# Substitutions in a minibinder against thymidine kinase

A phenylalanine on a strand of thymidine kinase marks this site, with isoleucine and tyrosine side chains nearby and charged residues around them. The binder is a 73-residue miniprotein. Every complex here is modelled, and every outcome is predicted from those models rather than measured.

Target sequence: MRGVIRELSHCDFLRCPDDNIAMAKLFFRYAAMNAGKSTALLQVAHNYEERGHRVRIFTSATDNRYGQGFVTSRLGPQREAELFSPETDFAAIFDAAERVSCLLIDEAQFLTEAQVWALHAIAHIKGTPVICYGLRTDFRGQLFPGSASLLGLADEMDEMKTICHCGRKATMNMRVDEHMKRVTEGAQVEIGGNARYRAVCGRCFHSL

Starting binder: QHEFHFIVEFENEDGKYEAEAKYYGLPIFIEDLIDENGKPLYDIDEKENYKIHVQANKKAFEVADELVEEEEQ

In silico complex, binder last:
């Protein structure tokens, strides 16, 4: 497949000391619902920790009002996570804590534009990789604010694939009622609600 | 810094699997995990899917560590 790329230049010795932190990236890994985003996040955390590294895990406070967050695989393991809200100052809380090797952000669609810029600076200026997991669009096909900013600013973007009931790749989230009929109205975020969702392809998104 | 994109193949008691791995140093991402018939694992039992992803991650690190060592020799 692609070969190894290793680049050295004399500028690396004059401006940026040999410090692999300077190559840290902002990643956006997006998927429709039920594609295993939280499971993938926890596997990355495990991979760092198995190699003697520490990570910090964040998730949105949107549905976690008790001040304690978790990232939970539907399959068992759960991890304590720090909560973020639109008021969270990532630069400040990053600087106040002991340095870690990676930030893992779940529910990244709920970040603000300013927060995505702060995470971008953590990657590019502070040298700590930031890996964001989240949705791209809501049930109406409209971008979440964090997702819009991440699509513009992330250095790497990866789609985590899942399958539509019709057999095509699922890329969108359809909100459905108890009869599996599409719901096209409602808040982008249903706090305390029992909203039901299906990951679907673009064709099925239009069909109902 | 080393960045690799490669295919990993591995097996367990239930079958043989293949995935694409993207290596960015400590981050490794597993993509397009399939069984020996080319079937994606989206809709298998969630616990089983997790186990297979863990195995893919382990294999991908083993391959990446070997590739790094070869480059540095």
């Amino acid at each position: 497949m692609r070969g190894v790329i290793r680049e050295l230049s004399h500028c690396d010795f004059l401006r940026c000391p040999d410090d692999n932190i300077a190559m840290a990236k902002l990643f956006f890994r997006y998927a429709a619902m039920n594609a295993g985003k939280s499971t993938a996040l926890l596997q990355v955390a495990h991979n760092y920790e198995e190699r003697g590294h520490r990570v910090r895990i964040f998730t949105s406070a949107t549905d976690n009002r008790y001040g304690q967050g978790f990232v939970t695989s539907r399959l068992g393991p759960q991890r304590e996570a720090e909560l973020f809200s639109p008021e969270t100052d990532f630069a400040a809380i990053f600087d106040a804590a002991e340095r870690v090797s990676c930030l893992l952000i779940d529910e990244a669609q709920f970040l603000t534009e300013a927060q995505v810029w702060a995470l971008h600076a953590i990657a590019h200026i502070k040298g700590t990789p930031v890996i964001c997991y989240g949705l791209r669009t809501d049930f109406r096909g409209q971008l979440f604010p964090g997702s819009a900013s991440l699509l513009g600013l992330a250095d790497e973007m990866d789609e985590m694939k899942t399958i539509c009931h019709c057999g095509r790749k699922a890329t969108m989230n359809m909100r459905v009622d108890e009869h599996m009929k599409r719901v096209t109205e409602g808040a982008q975020v249903e706090i305390g609600g029992n909203a039901r969702y299906r990951a679907v392809c673009g064709r099925c998104f239009h069909s109902l | 810094q080393h960045e690799f994109h490669f295919i990993v193949e591995f097996e367990n008691e239930d079958g043989k699997y293949e995935a694409e791995a993207k290596y960015y140093g400590l981050p490794i991402f597993i993509e397009d995990l399939i069984d020996e018939n080319g079937k994606p694992l989206y809709d298998i039992d969630e616990k089983e899917n997790y186990k297979i992803h863990v195995q893919a991650n382990k294999k991908a690190f083993e391959v990446a560590d070997e590739l790094v060592e070869e480059e540095e020799q």

Each round makes one or more substitutions in the running best, which begins as the starting binder.

## Round 1: Pro27

Isoleucine goes in place of binder Pro27, a strand residue resting on target Tyr48 and Ile131. The short version: likely better binding. Ile27 keeps those contacts and reaches target Phe27 as the pose shifts. A larger, branched side chain that suits strands probably fills this hydrophobic patch better. The variant becomes the running best.

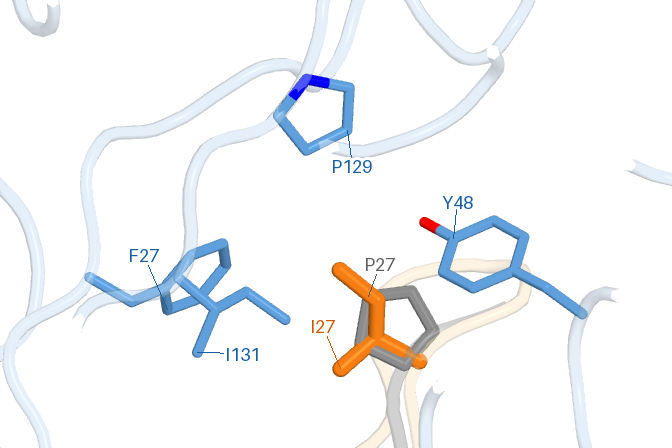
Isoleucine in place of Pro27 near target Phe27, Tyr48, Pro129 and Ile131, with the old side chain gray, the new one orange and target residues blue. These views use one predicted model apiece and draw its polar contacts as dashes; the description keeps to bonds found in a majority of the models.

## Round 2: Phe6 and Phe61

Glycine replaces binder Phe6, which grazes target Gly3 and Val4, and asparagine replaces Phe61, which lies against target Asn47 and Arg51. In this binder, the pair reduces predicted binding. Asn61 hydrogen-bonds to both partners, but the pose moves and binder Leu26 loses target Arg51. Lost packing or a strand loosened by glycine could be responsible. Neither substitution is kept.

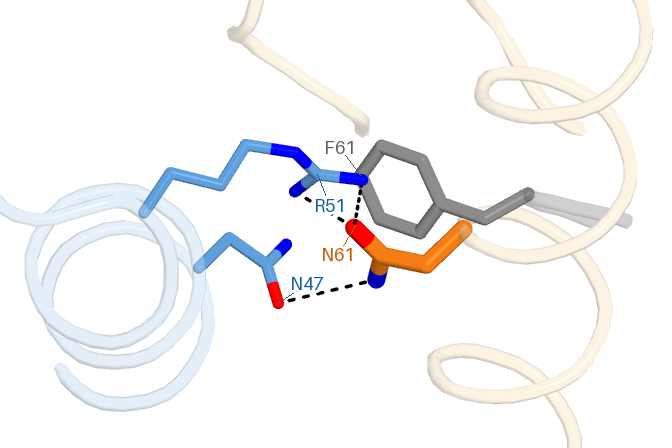
Asparagine in place of Phe61, with target Asn47 and Arg51.

## Round 3: Glu9

Alanine goes in place of binder Glu9, which touches target Met1 and hydrogen-bonds to its backbone. The computed effect on binding is strongly unfavorable. The variant has no reliable placement on the target, so its contacts cannot be read. The missing hydrogen bond may matter, though that is uncertain. Glu9 stays.

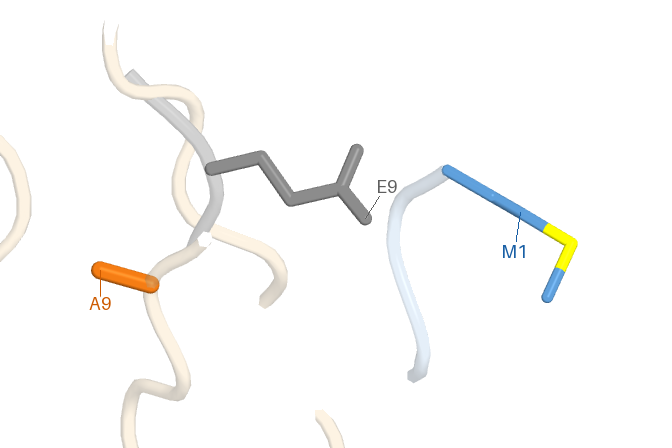
Alanine in place of Glu9, overlaid on the earlier pose, with target Met1.

## Round 4: Phe29 and Tyr50

Tyrosine replaces binder Phe29, seated on target Phe27, Arg29, Val44 and Ile131. Serine replaces Tyr50, which covers target Thr39 and Leu75. In short: likely no change in binding. Tyr29 trades Val44 and Ile131 for target Asp158, Ser50 only brushes Leu75, and salt bridges to target Arg29 and Arg74 disappear. New packing by binder Ile44 on target Gly36 and Thr39 may compensate. The running best stands.

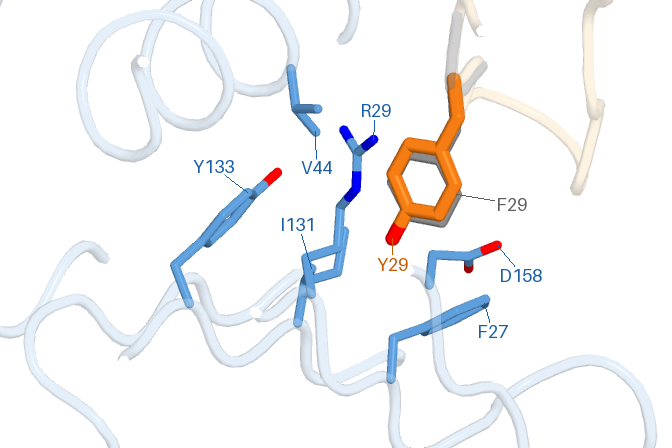
Tyrosine in place of Phe29, with target Phe27, Arg29, Val44, Ile131 and Asp158.

## Round 5: Asn57

Phenylalanine goes in place of binder Asn57, a helix residue that touches target Gln43 and hydrogen-bonds to target Asn47. This substitution boosts predicted binding. The ring lies against both amides. Binder Tyr24 gains a hydrogen bond to target Glu156 and Ile44 settles on target Gly36 and Thr39, while Glu46 loses its salt bridge to target Arg74. The gain may reflect these wider adjustments as much as the ring itself. Phe57 is carried forward.

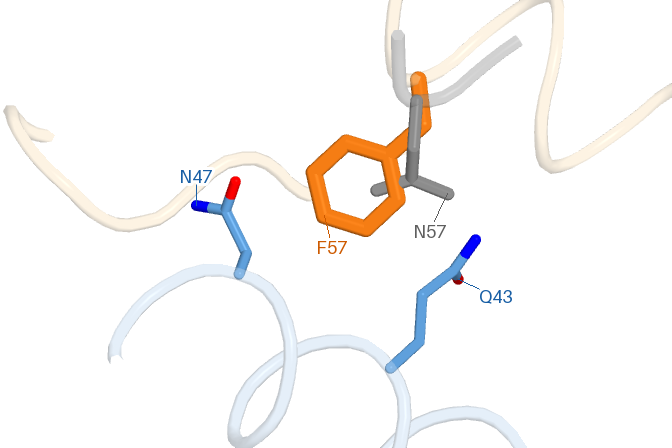
Phenylalanine in place of Asn57, with target Gln43 and Asn47.

## Round 6: Gln1 and Phe61

Threonine replaces binder Gln1, in faint contact with target Met23, and leucine replaces Phe61, on target Asn47 and Arg51. The entry for this pair lists no predicted effect on binding. Thr1 packs against Met23, and Leu61 keeps Arg51 but leaves Asn47. A smaller nonpolar residue seems tolerable at 61, at least alongside Thr1. Neither is adopted.

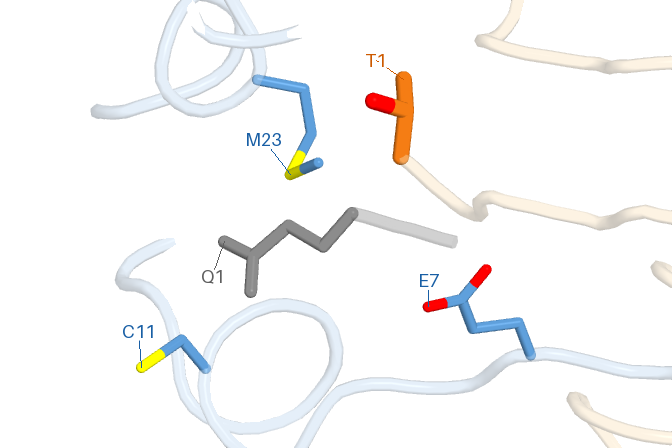
Threonine in place of Gln1, with target Glu7, Cys11 and Met23.

## Round 7: Glu71

Glutamine goes in place of binder Glu71, which skims target Leu8. The short version: binding likely stays the same. Gln71 finds no lasting partner, suggesting that charge matters little here. The running best is unchanged.

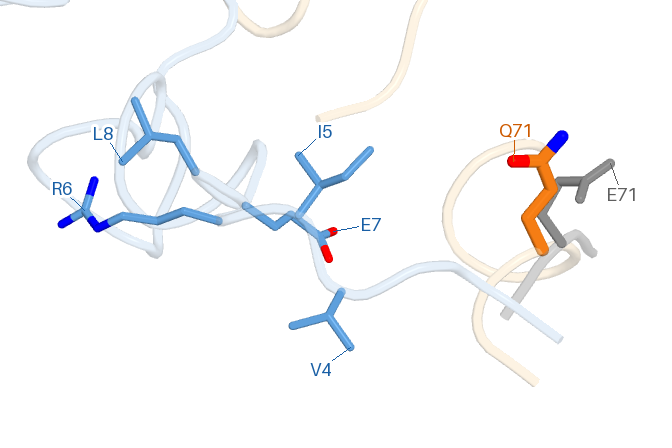
Glutamine in place of Glu71, with target Val4 through Leu8.

## Round 8: Glu70 and Glu71

Aspartate replaces binder Glu70, which has no stable target contact, and methionine replaces Glu71, at the fringe of target Leu8. The pair does not alter modelled binding. Neither new residue engages the target, probably because this end of the helix lies outside the interface. Both are dropped.

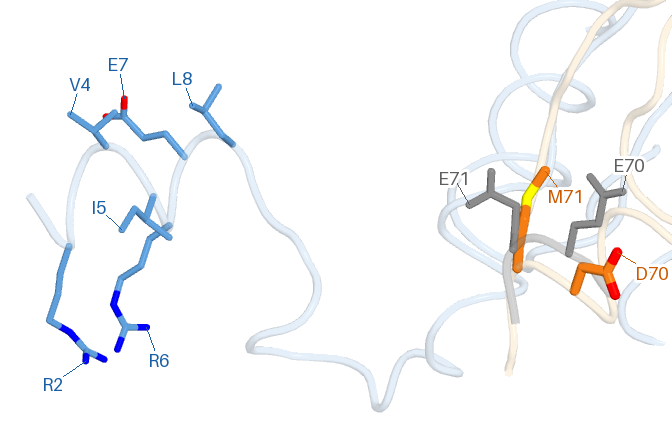
Aspartate in place of Glu70 and methionine in place of Glu71, with target Arg2 and Val4 through Leu8.

## Round 9: Lys47 and Glu70

Tyrosine replaces binder Lys47, which lightly meets target Leu75, and arginine replaces the unengaged Glu70. The computed effect on binding is null. The pose shifts and Tyr47 packs on Leu75, while Arg70 remains free. The added packing apparently buys little, and the running best stands.

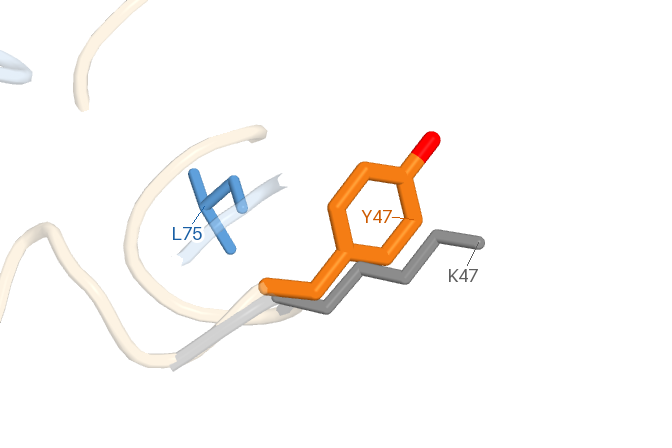
Tyrosine in place of Lys47, with the old binder overlaid on the new pose beside target Leu75.

## Round 10: Glu3 and Ile44

Lysine replaces binder Glu3, which touches target Met23, forms a salt bridge with target Lys25 and sits near target Glu156. Alanine replaces Ile44, on target Gly36 and Thr39. In brief: likely worse binding. Lys3 now faces a like charge in Lys25, and Ala44 loses Gly36. Either could outweigh a new salt bridge from binder Asp43 to target Arg74. The pair is discarded.

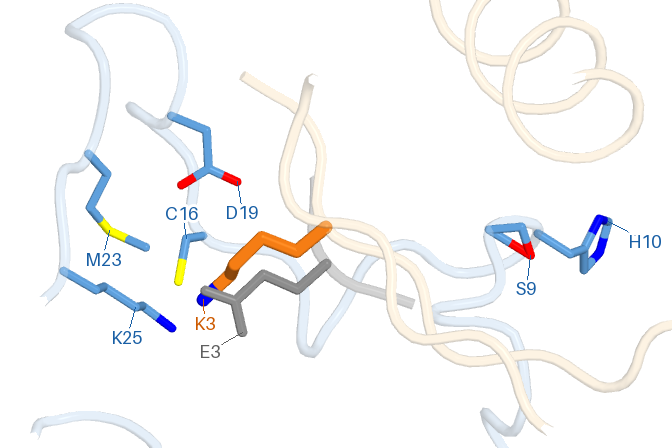
Lysine in place of Glu3, with target residues including Asp19, Met23 and Lys25.

## Round 11: His2

Isoleucine goes in place of binder His2, which hardly reaches target Met23. In this binder, it sharply reduces predicted binding. Ile2 is just as peripheral, so local contacts do not explain the drop. The pose shifts, and binder Ile44 and Asp45 both lose target Thr39, which may contribute. His2 stays.

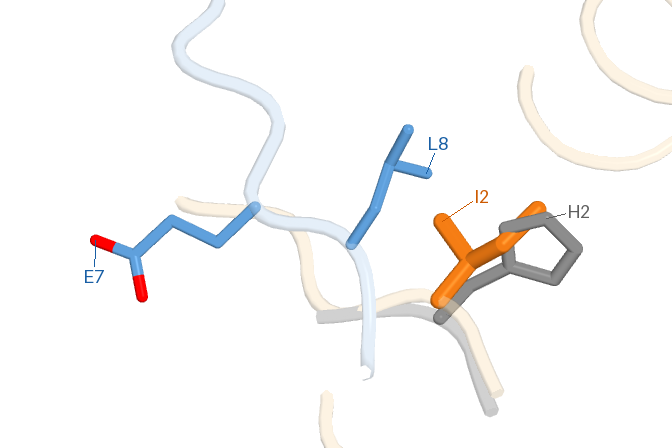
Isoleucine in place of His2, with target Glu7 and Leu8.

## Round 12: Glu46 and Phe57

Aspartate replaces binder Glu46, which grazes target Leu75, and isoleucine replaces Phe57, on target Gln43 and Asn47. The entry for this pair lists its predicted effect on binding as favorable. Asp46 still only grazes Leu75, and Ile57 keeps Gln43 alone. As the pose shifts, binder Ile44 gains target Ala40. The smaller side chains may let the binder seat better, but neither can be credited separately. Both enter the running best.

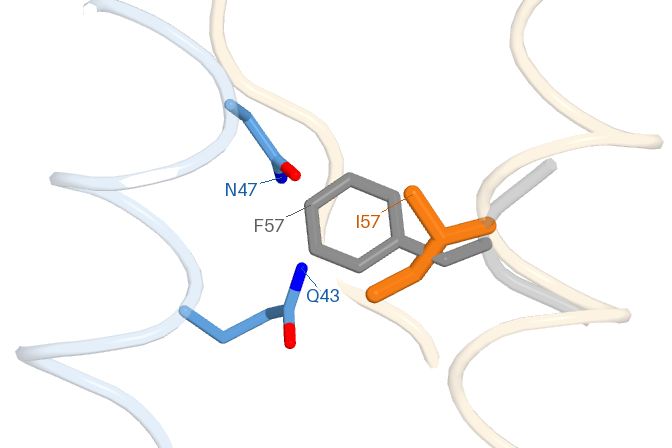
Isoleucine in place of Phe57, with target Gln43 and Asn47.

## Round 13: Glu70

Methionine goes in place of binder Glu70, which has no regular target partner. The short version: likely no change in binding. Met70 finds none either, consistent with a position outside the interface. Glu70 remains.

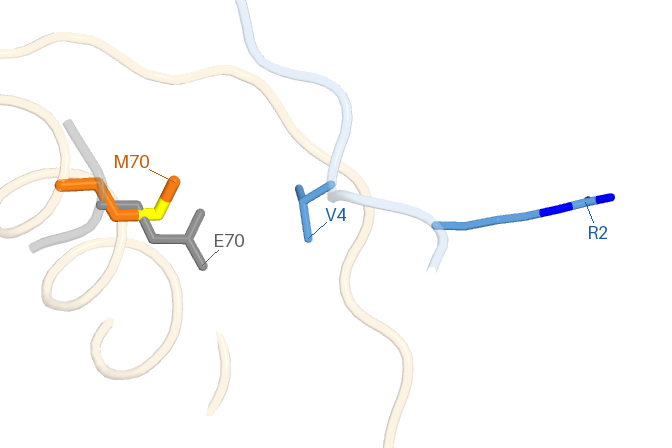
Methionine in place of Glu70, with target Arg2 and Val4.

## Round 14: His5

Glutamate goes in place of binder His5, a strand residue with no persistent target contact. It does not alter predicted binding. The pose moves, but Glu5 also stays clear of the target, so its charge probably has little to act on. It is not kept.

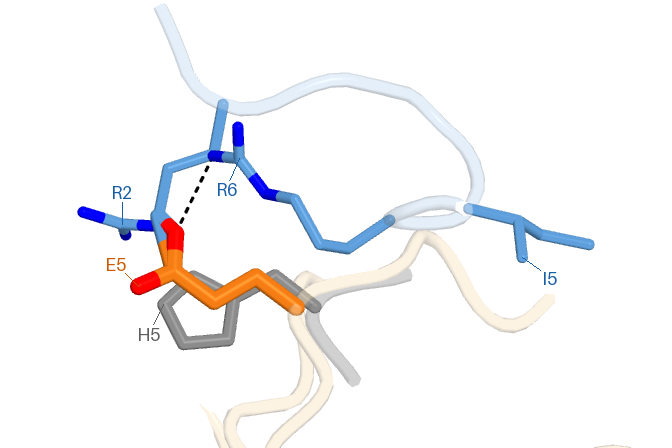
Glutamate in place of His5, with target Arg2, Ile5 and Arg6.

## Round 15: Glu31

Aspartate goes in place of binder Glu31, which forms a salt bridge with target Arg29 close to the like charge of target Asp158. The modelled effect on binding is neutral. In a shifted pose, Asp31 keeps the bridge and no longer crowds Asp158. Either acid appears to serve, and Glu31 stays.

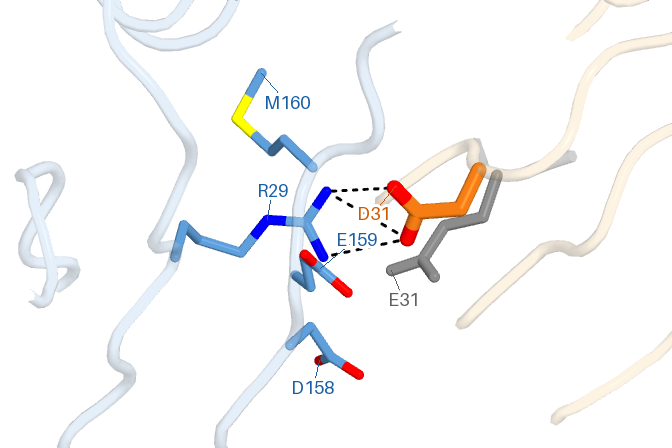
Aspartate in place of Glu31, with target Arg29, Asp158, Glu159 and Met160.

## Round 16: Ile57

Asparagine, the starting residue, goes in place of binder Ile57, which rests on target Gln43. In short: binding is likely unchanged. Asn57 keeps Gln43 and hydrogen-bonds to target Asn47, while the pose shifts and binder Tyr50 loses its hydrogen bond to Gln43. These changes may cancel, and position 57 evidently need not be hydrophobic in this background. Ile57 is retained.

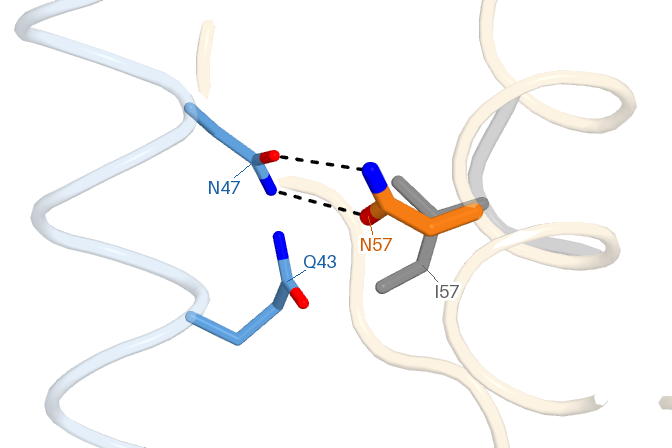
Asparagine in place of Ile57, with target Gln43 and Asn47.

## Round 17: Phe29 and Tyr50

Tyrosine replaces binder Phe29, on target Phe27, Arg29 and Ile131. Threonine replaces Tyr50, which covers target Thr39 and Leu75 and hydrogen-bonds to Gln43. In this binder, the pair greatly reduces predicted binding. Tyr29 leaves Ile131 for target Asp158, Thr50 holds only Leu75, and the shifted pose separates binder Leu26 from target Arg51. The similar pair in round 4 is neutral, so the cost may depend on threonine or on the changed background, in which Ile44 already has its packing. Neither is kept.

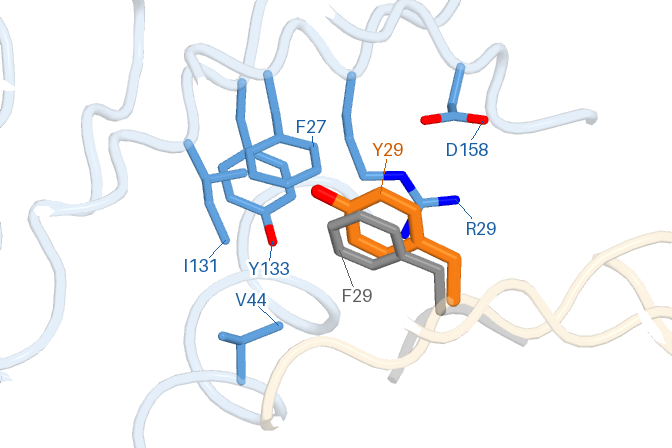
Tyrosine in place of Phe29, with target Phe27, Arg29, Val44, Ile131 and Asp158.

## What the target favors

The best design comes from round 12 and carries Ile27, Asp46 and Ile57. Its modelled interface is confident, and its predicted binding is far better than the starting binder's.

Final binder: QHEFHFIVEFENEDGKYEAEAKYYGLIIFIEDLIDENGKPLYDIDDKENYKIHVQAIKKAFEVADELVEEEEQ

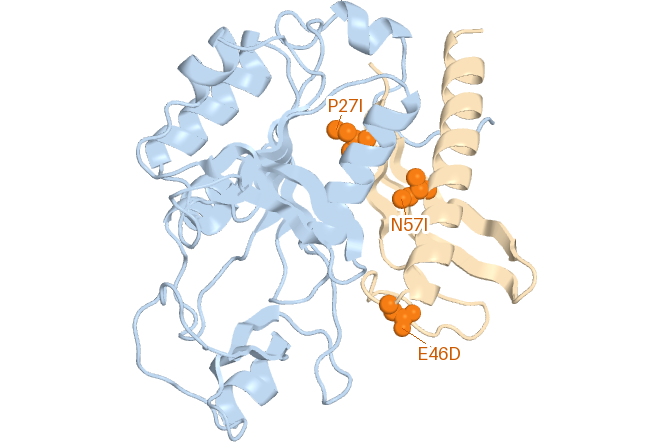
The final complex, with the target pale blue, the binder pale orange and side chains that differ from the start as orange spheres.

The predictions favor a hydrophobic center, with binder Ile27 and Phe29 on target Phe27 and Ile131, flanked by binder Tyr24 and Leu26. Isoleucine at 27 is a gain that stands on its own. Along the target's helix, the models favor nonpolar bulk from binder Ile44 and Tyr50 over target Thr39, and phenylalanine or leucine at 61 against target Arg51, although these positions are only tested in paired substitutions. Position 57 accepts isoleucine or asparagine when Asp46 is present.

Around the rim, the modelled charges are complementary: binder Glu3, Glu31, Asp32 and Asp45 meet target Lys25, Arg29, Lys161 and Arg74, and binder Lys22 meets target Asp158. Binder positions 5, 70 and 71 offer little in the variants tried.

The predictions argue against alanine at 9 and isoleucine at 2, even though both positions look peripheral. They also disfavor three pairs: lysine at 3 with alanine at 44, glycine at 6 with asparagine at 61, and tyrosine at 29 with threonine at 50.